Nanobody design against the PH domain of Xenopus laevis actin filament-associated protein 1-like 2

The target sequence is ALETSNYLNVLINSQWKSRYCCIKDGQLHFYQDRNKTKNAAQPVSLIGCDIIPQPTQDHLYSFRILQNGEELATLEAKSSEDMGHWLGLLLLESG

The starting nanobody is QVQLVESGGGLVQAGGSLRLSCGASGTNPRAFFWGWYRQASGKQRELVASIVFGSITEYADSVKGRFTISRDNAKNTVYLQMNSLKPEDTAVYYCKAHIIAGRRVDDYWGQGTQVTVSS

Structure prediction before any mutation:
Amino acid sequence: ALETSNYLNVLINSQWKSRYCCIKDGQLHFYQDRNKTKNAAQPVSLIGCDIIPQPTQDHLYSFRILQNGEELATLEAKSSEDMGHWLGLLLLESG
Amino acid sequence: QVQLVESGGGLVQAGGSLRLSCGASGTNPRAFFWGWYRQASGKQRELVASIVFGSITEYADSVKGRFTISRDNAKNTVYLQMNSLKPEDTAVYYCKAHIIAGRRVDDYWGQGTQVTVSS
Repeated sequence: ALETSNYLNVLINSQWKSRYCCIKDGQLHFYQDRNKTKNAAQPVSLIGCDIIPQPTQDHLYSFRILQNGEELATLEAKSSEDMGHWLGLLLLESG
Repeated sequence: QVQLVESGGGLVQAGGSLRLSCGASGTNPRAFFWGWYRQASGKQRELVASIVFGSITEYADSVKGRFTISRDNAKNTVYLQMNSLKPEDTAVYYCKAHIIAGRRVDDYWGQGTQVTVSS
């Protein structure tokens, strides 16, 4: 099985920041690091969300999570393989 | 059980073309990532081409413009069209897929198919 927690780049206030991201109980959680001692953002519900790849020249593996047309997060994986891993997990949770 | 099976390898002269296929057998699995990797004798396995969501592709610099990855959704099969082949493309080519099965996402690898490009 592929890991359900790892670092991703997350777009926060127009800046890309590395965050430890975890899928738990139908939500995507964001922590400052793998110790999970500090929440870095409000969790995003994955139920019924849309996952939309949005590659650009500077961010080839980026994708958006939308719910009812509203953007909940913009994320970037480290490679196409990593992107495939995360997209599969997120789609499984979105149900 | 999901198994990936590669085909299409063989011996070809430099400048020639081959088309590799990789299909999932035994089930109708949901794959969201397909990758073609190659391993030349004495070297580490490297990603050659990948396709995510059936549309987002990536290629190694050494094959850009010569190789094309594509997917046939109806057959759950991925292809690698290899044109303008060079002796340095000689390797065993493997496919890999990330497949949703039940409540899990797992990696699967094929057994590999040999491609030999003669000068």

The site centers on the target's helical stretch from S80 to L92, with L2, P53, P55 and Y61 around it. Residues are numbered sequentially along each chain, not by an antibody scheme. All structures and binding outcomes here are computed, and none is measured.

At the start, the binder's F32 and F33 in CDR1 lie against the helix. CDR2 covers the target's S80 and the patch around P53, while CDR3 follows the helix from E81 to L92. The target's E81 forms a hydrogen bond with the binder's Y37 and a salt bridge with its K96. This is the first working design, and each round's changes are made in the binder and compared with the working design of the moment.

With F33W in CDR1 and D106N in CDR3, the binder is expected to bind about as tightly. Tryptophan covers the target's S80, E81 and G84 as phenylalanine does, and adds hydrogen bonding to S80. However, N106 drops the aspartate's hydrogen bond to the target's A1 backbone, and the binder's V52 and E58 lose interactions with S80. Gains and losses may cancel, and neither change is kept.

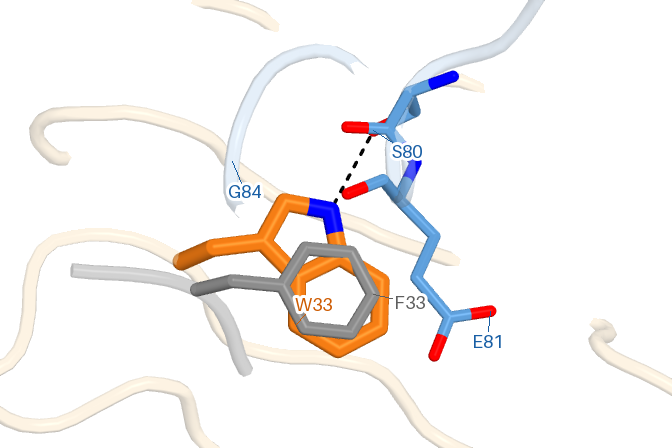
F33W beside the target's S80, E81 and G84, with the old side chain gray, the new one orange and target residues blue. Throughout, dashed lines are the polar contacts of just the one model drawn; the description keeps to bonds found in a majority of the models.

R104Q in CDR3, placed in the working design, leaves predicted binding about where it was. The arginine only grazes the target's A1 and L92, and glutamine makes no lasting contact. The charge seems to contribute little, and R104 stays.

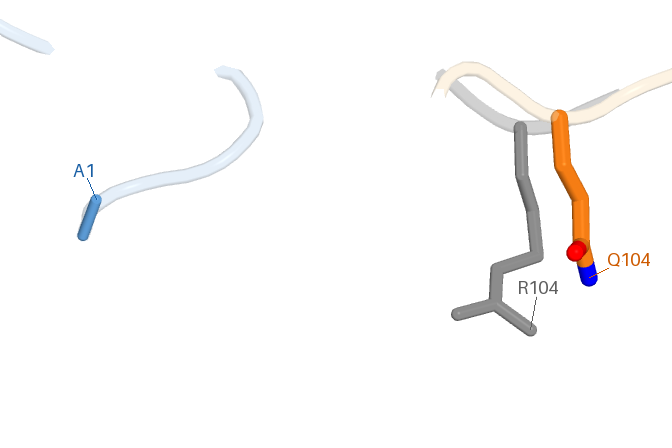
R104Q with the target's A1.

The variant with W34D in CDR1 and H98L in CDR3 is predicted to bind far less strongly. It cannot be placed reliably on the target. W34 has no regular target contact, but this position usually faces the nanobody's core, where a charge could disturb the fold. Leucine also removes the histidine that lies against the target's E81 and H85 and hydrogen-bonds to the H85 backbone. Either could be responsible, and both are dropped.

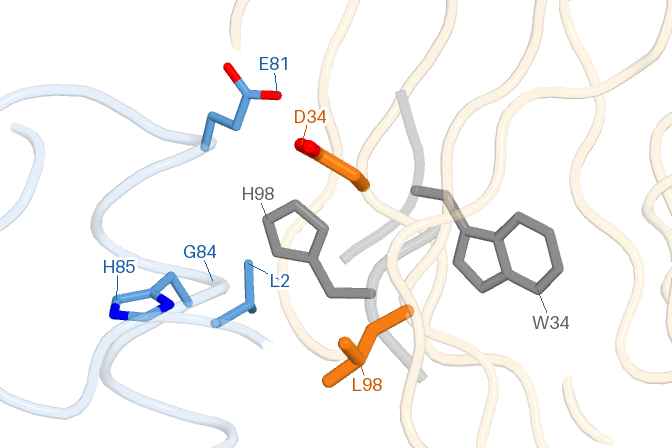
H98L and W34D laid onto the earlier design's pose, with the target's L2, E81, G84 and H85.

With F33I and the CDR3 change R103T, the binder is expected to bind much less tightly. The model settles on no convincing arrangement. R103 only brushes the target's L92, whereas F33 spans S80, E81 and G84. Replacing that flat ring with a branched side chain is the likelier cause, though it is not tested alone. The working design stands.

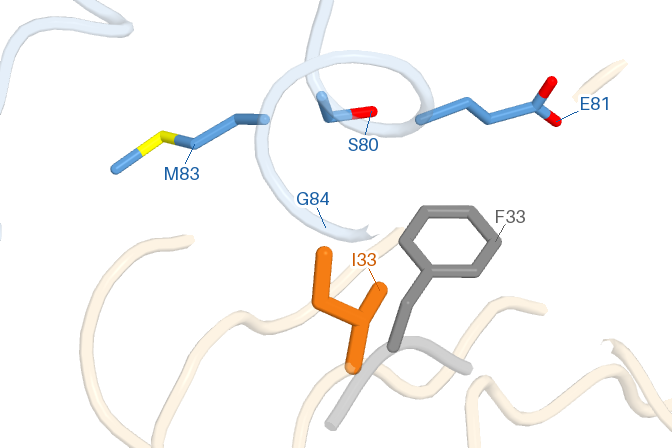
F33I with the target's S80, E81, M83 and G84.

V52T and I56R, both in CDR2, shift predicted binding unfavorably. In the working design, V52 rests against the target's S80, and I56 against P53 and P55. The variant has no dependable pose, but polar and charged groups plausibly suit these spots poorly, since prolines offer mostly hydrocarbon surface. Neither change is kept.

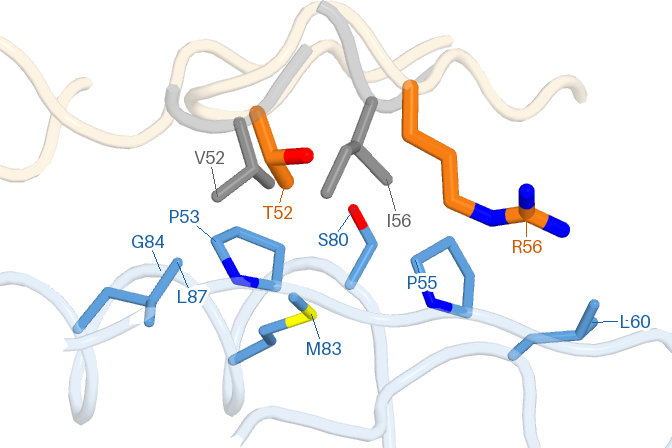
I56R and V52T with the target's P53, P55, L60, S80, M83, G84 and L87.

The H98F variant is predicted to bind more strongly. Phenylalanine gives up the hydrogen bond to the target's H85 backbone, but keeps contact with E81 and H85 and extends over G84. Glycine leaves the helix surface open, and a nonpolar ring may cover it better. The binder's I100 also reaches the target's L91, while D106 loses its bond to A1. H98F enters the working design.

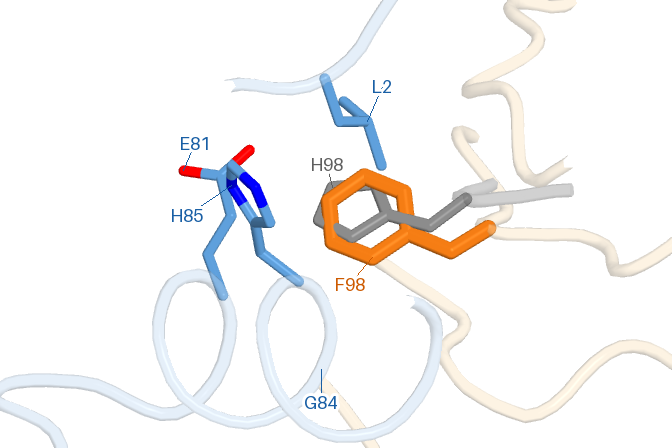
H98F with the target's L2, E81, G84 and H85.

With V52P and F53M in CDR2, the binder is expected to bind less tightly. The binder's F53 sits against the target's P53, L87 and L91, whereas methionine only skims L87. Proline keeps the target's S80 but loses M83, which V52 reaches in the working design. The binder's E58 also loses its bond to the S80 backbone, and I100 leaves L91. Thinner hydrophobic coverage likely explains the decline, and both changes are discarded.

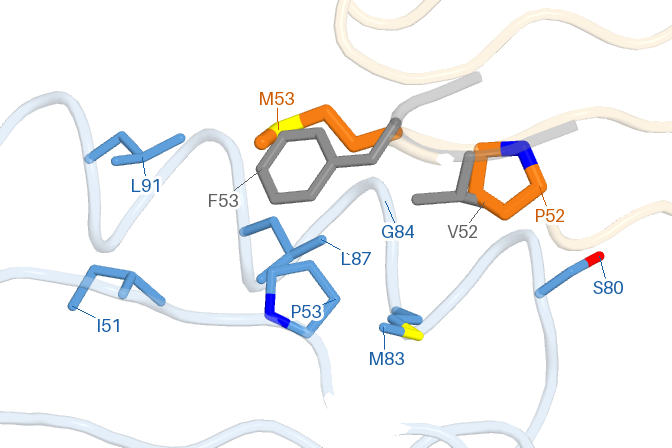
F53M and V52P with the target's I51, P53, S80, M83, G84, L87 and L91.

F33H and F98H together shift predicted binding very unfavorably. H33 hydrogen-bonds to the target's S80 and touches G84, but loses the phenylalanine's close fit against S80 and E81. H98 keeps its neighbors and bonds to the target's H85. Elsewhere, the binder's V52 and I56 lose the target's M83, and the binder's D107 comes near the like-charged E81. The new hydrogen bonds apparently do not repay these costs, so both phenylalanines stay.

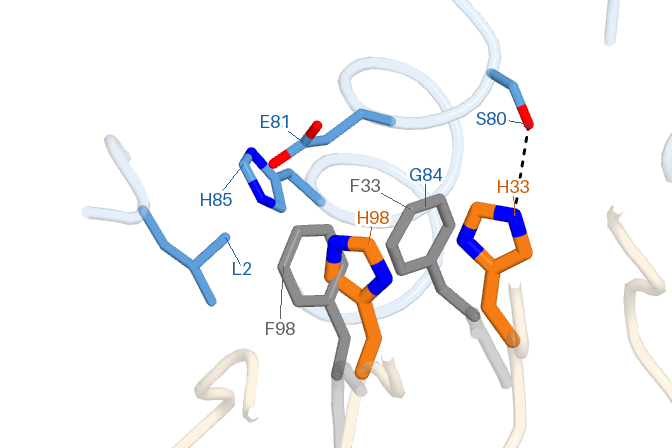
F98H and F33H with the target's L2, S80, E81, G84 and H85.

The variant with V52T and E58R in CDR2 is predicted to bind far less strongly. No trustworthy complex emerges. E58 hydrogen-bonds to the target's Y61 and to both the side chain and backbone of S80, and arginine cannot accept hydrogen bonds as a carboxylate does. Threonine also puts a hydroxyl where valine meets the target's S80 and M83. Both could contribute, and neither is kept.

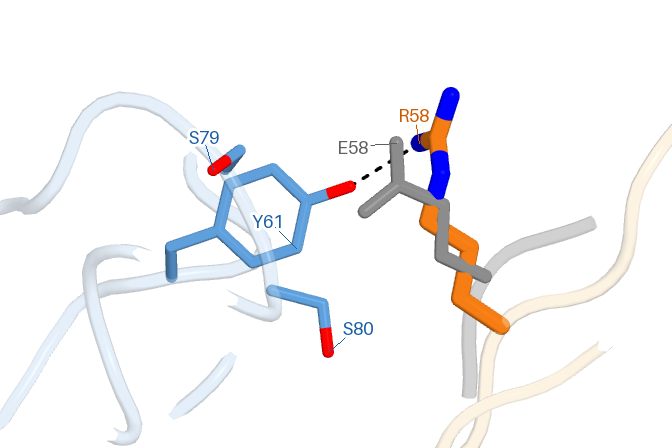
E58R with the target's Y61, S79 and S80.

With D107N in CDR3, the binder is expected to bind less tightly. Aspartate makes only glancing contact with the target's L2, and asparagine makes none that persists. So small a difference in contacts does not explain the result. D107 stays.

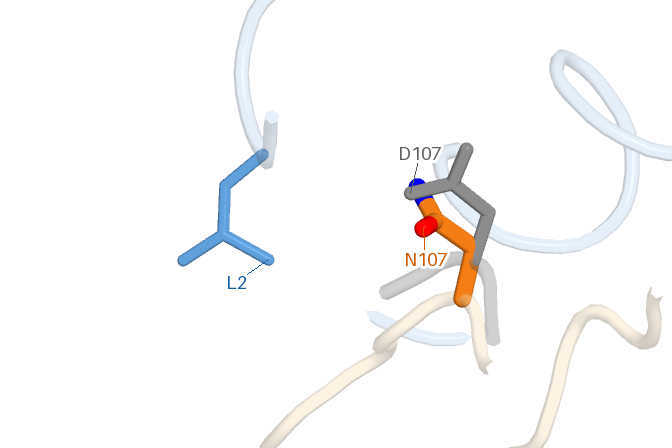
D107N with the target's L2.

V52Y, placed in the working design, shifts predicted binding unfavorably. Tyrosine meets the target's S80 and M83 just as valine does, but its neighbors adjust. The binder's I56 loses M83, E58 loses its bond to the S80 backbone, and I100 loses L91, although F98 and D107 gain the target's L2. The larger ring may displace CDR2 from its best fit, and valine is retained.

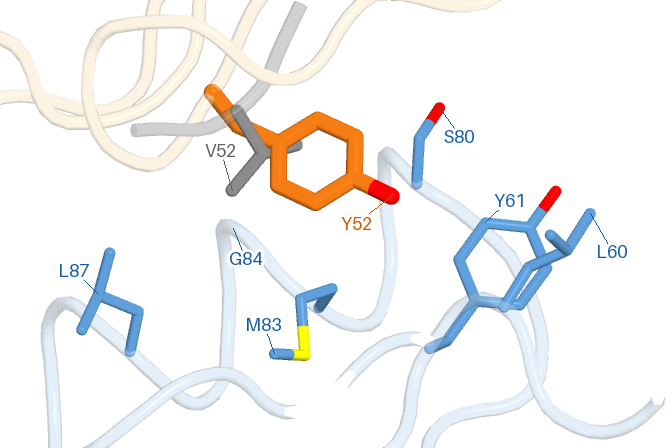
V52Y with the target's L60, Y61, S80, M83, G84 and L87.

The variant with F33V and F98Y is predicted to bind far less strongly. Its position on the target is unresolved. Valine removes the ring lying against the target's S80 and E81, echoing F33I, while tyrosine adds a hydroxyl to the ring over E81, G84 and H85. The pairing prevents a verdict on tyrosine itself, and both changes are dropped.

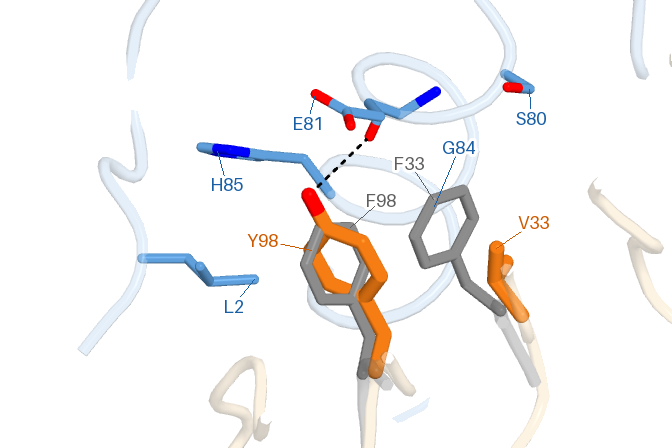
F98Y and F33V with the target's L2, S80, E81, G84 and H85.

With F98L and I100F in CDR3, the binder is expected to bind much less tightly. Leucine touches the target's L2, G84 and H85 but lets go of E81. F100 keeps the target's L92 and trades L91 for G88. In CDR2, V52 loses the target's M83 and F53 loses the target's P53. Both new residues are hydrophobic, which suggests that shape matters as well as polarity. Neither is kept.

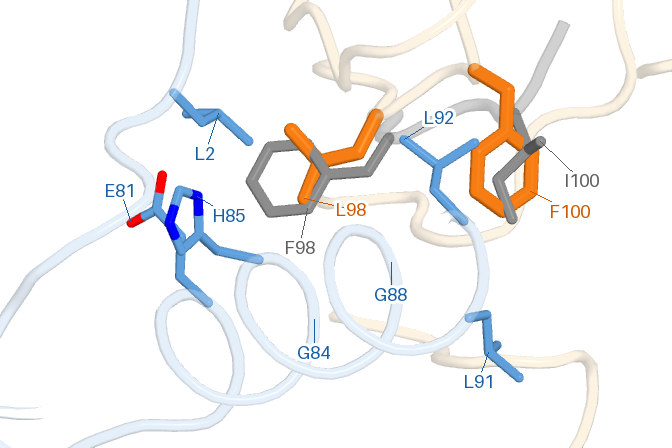
F98L and I100F with the target's L2, E81, G84, H85, G88, L91 and L92.

F32V in CDR1 and G102S in CDR3 shift predicted binding favorably. F32 by now only grazes the target's G84 and L87, whereas valine settles against G88. S102 gives up the glycine's faint contact with the target's L92. The binder's I100 gains G88, and F98 and D107 gain the target's L2. A smaller residue at 32 may let the loops seat more closely, though the two effects cannot be separated. Both join the working design.

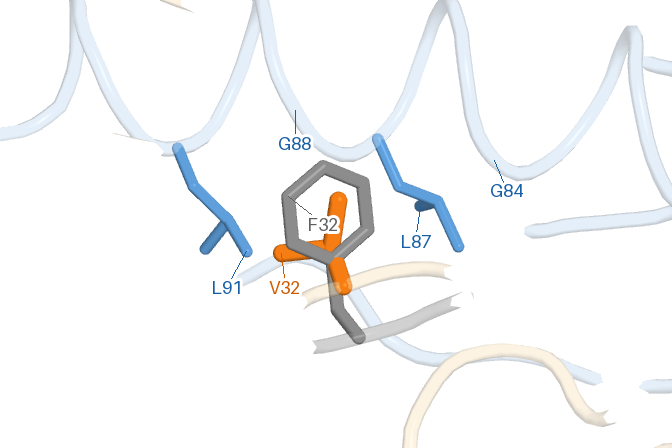
F32V with the target's G84, L87, G88 and L91.

The variant with F98H and V105P in CDR3 is predicted to bind far less strongly. Histidine regains its bond to the target's H85 backbone but loses L2 and G84, although the binder's V32 picks up G84. Proline retains valine's contacts with the target's L2, G88, L89 and L92. Losing the phenylalanine is a likely cost, given the H98F result, and proline may also constrain the loop. The working design is unchanged.

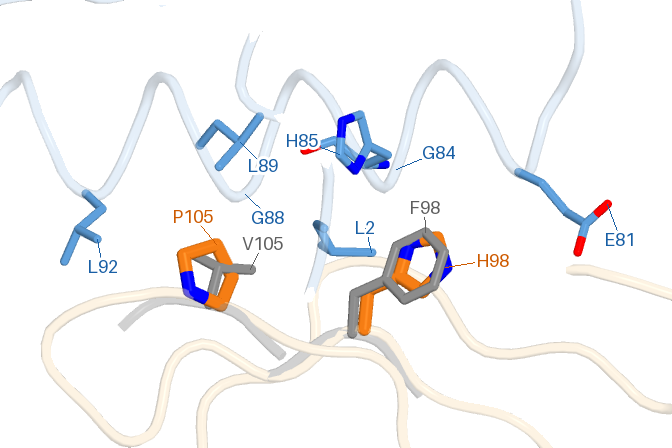
V105P and F98H with the target's L2, E81, G84, H85, G88, L89 and L92.

With P29S in CDR1, the binder is expected to bind about as tightly. Neither residue stays in contact with the target, and any added loop flexibility appears to matter little. P29 remains.

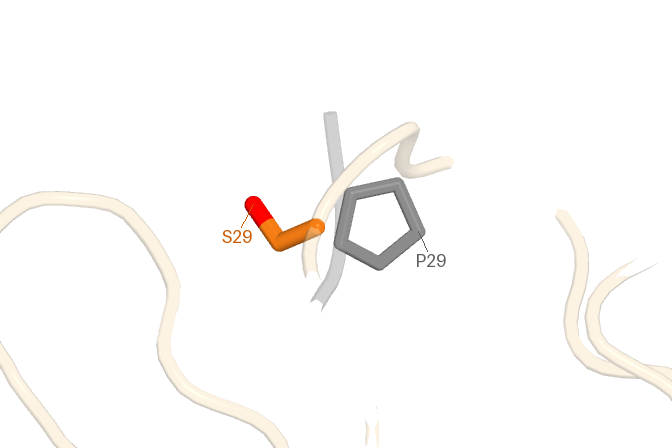
P29S, with no target residue close enough to be drawn.

S50G in CDR2 and R103G in CDR3 shift predicted binding favorably. G50 gives up serine's hydrogen bond to the target's S80 and stays only loosely in touch with it. G103 skims the target's L92, as arginine does. The binder's I56 and E58 now lie against the target's Y61, although E58 loses its hydrogen bond there. Removing the serine side chain may let CDR2 settle against that ring, but R103G could share the credit. Both are kept.

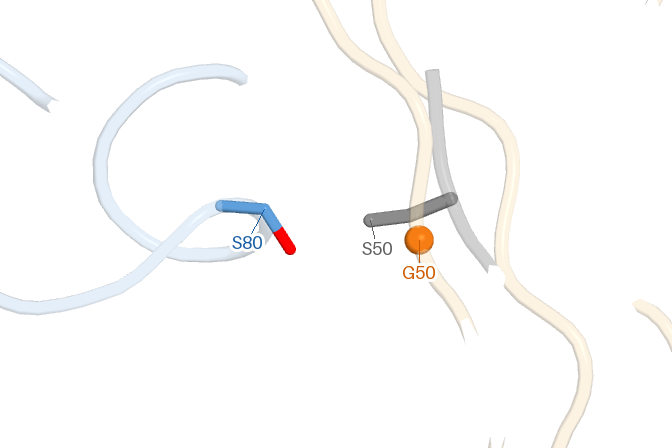
S50G with the target's S80.

The best design overall carries F32V, S50G, H98F, G102S and R103G. It is predicted to bind far better than the starting nanobody, and its interface is modelled with confidence.

Its sequence is QVQLVESGGGLVQAGGSLRLSCGASGTNPRAVFWGWYRQASGKQRELVAGIVFGSITEYADSVKGRFTISRDNAKNTVYLQMNSLKPEDTAVYYCKAFIIASGRVDDYWGQGTQVTVSS

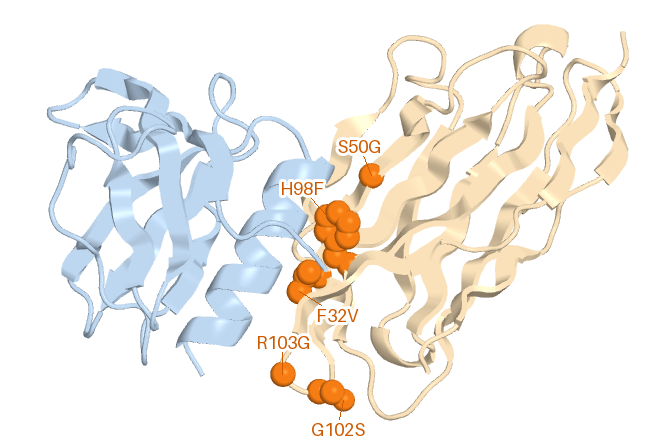
The whole final complex, with the target pale blue, the binder pale orange and side chains that differ from the start as orange spheres.

The predictions favor close nonpolar coverage of the target's helix, with polar anchors at S80 and E81. At binder position 98 they favor phenylalanine over the target's L2, E81, G84 and H85, the only gain traced to a single change. Position 33 appears to need a large aromatic ring against S80 and E81, with tryptophan tolerated in the one pairing tried. Compact hydrophobic side chains at binder positions 32, 100 and 105 cover the target's G88 and nearby leucines.

In CDR2, the favored arrangement has V52 against the target's S80 and M83, F53 against its P53 and L87, and I56 against its P55, Y61 and M83, with glycine at binder position 50. The binder's E58 hydrogen-bonds to S80, while Y37 and K96, neither of them varied, hold the target's E81. Binder positions 29 and 104 look permissive.

The predictions argue against tyrosine at binder position 52 and asparagine at 107. With less certainty, because the changes come in pairs, they also disfavor smaller side chains at 33, threonine or proline at 52, methionine at 53, arginine at 56 or 58, leucine at 98, phenylalanine at 100 and aspartate at 34. On this surface, they tend to reward a snug nonpolar fit even at the price of a hydrogen bond.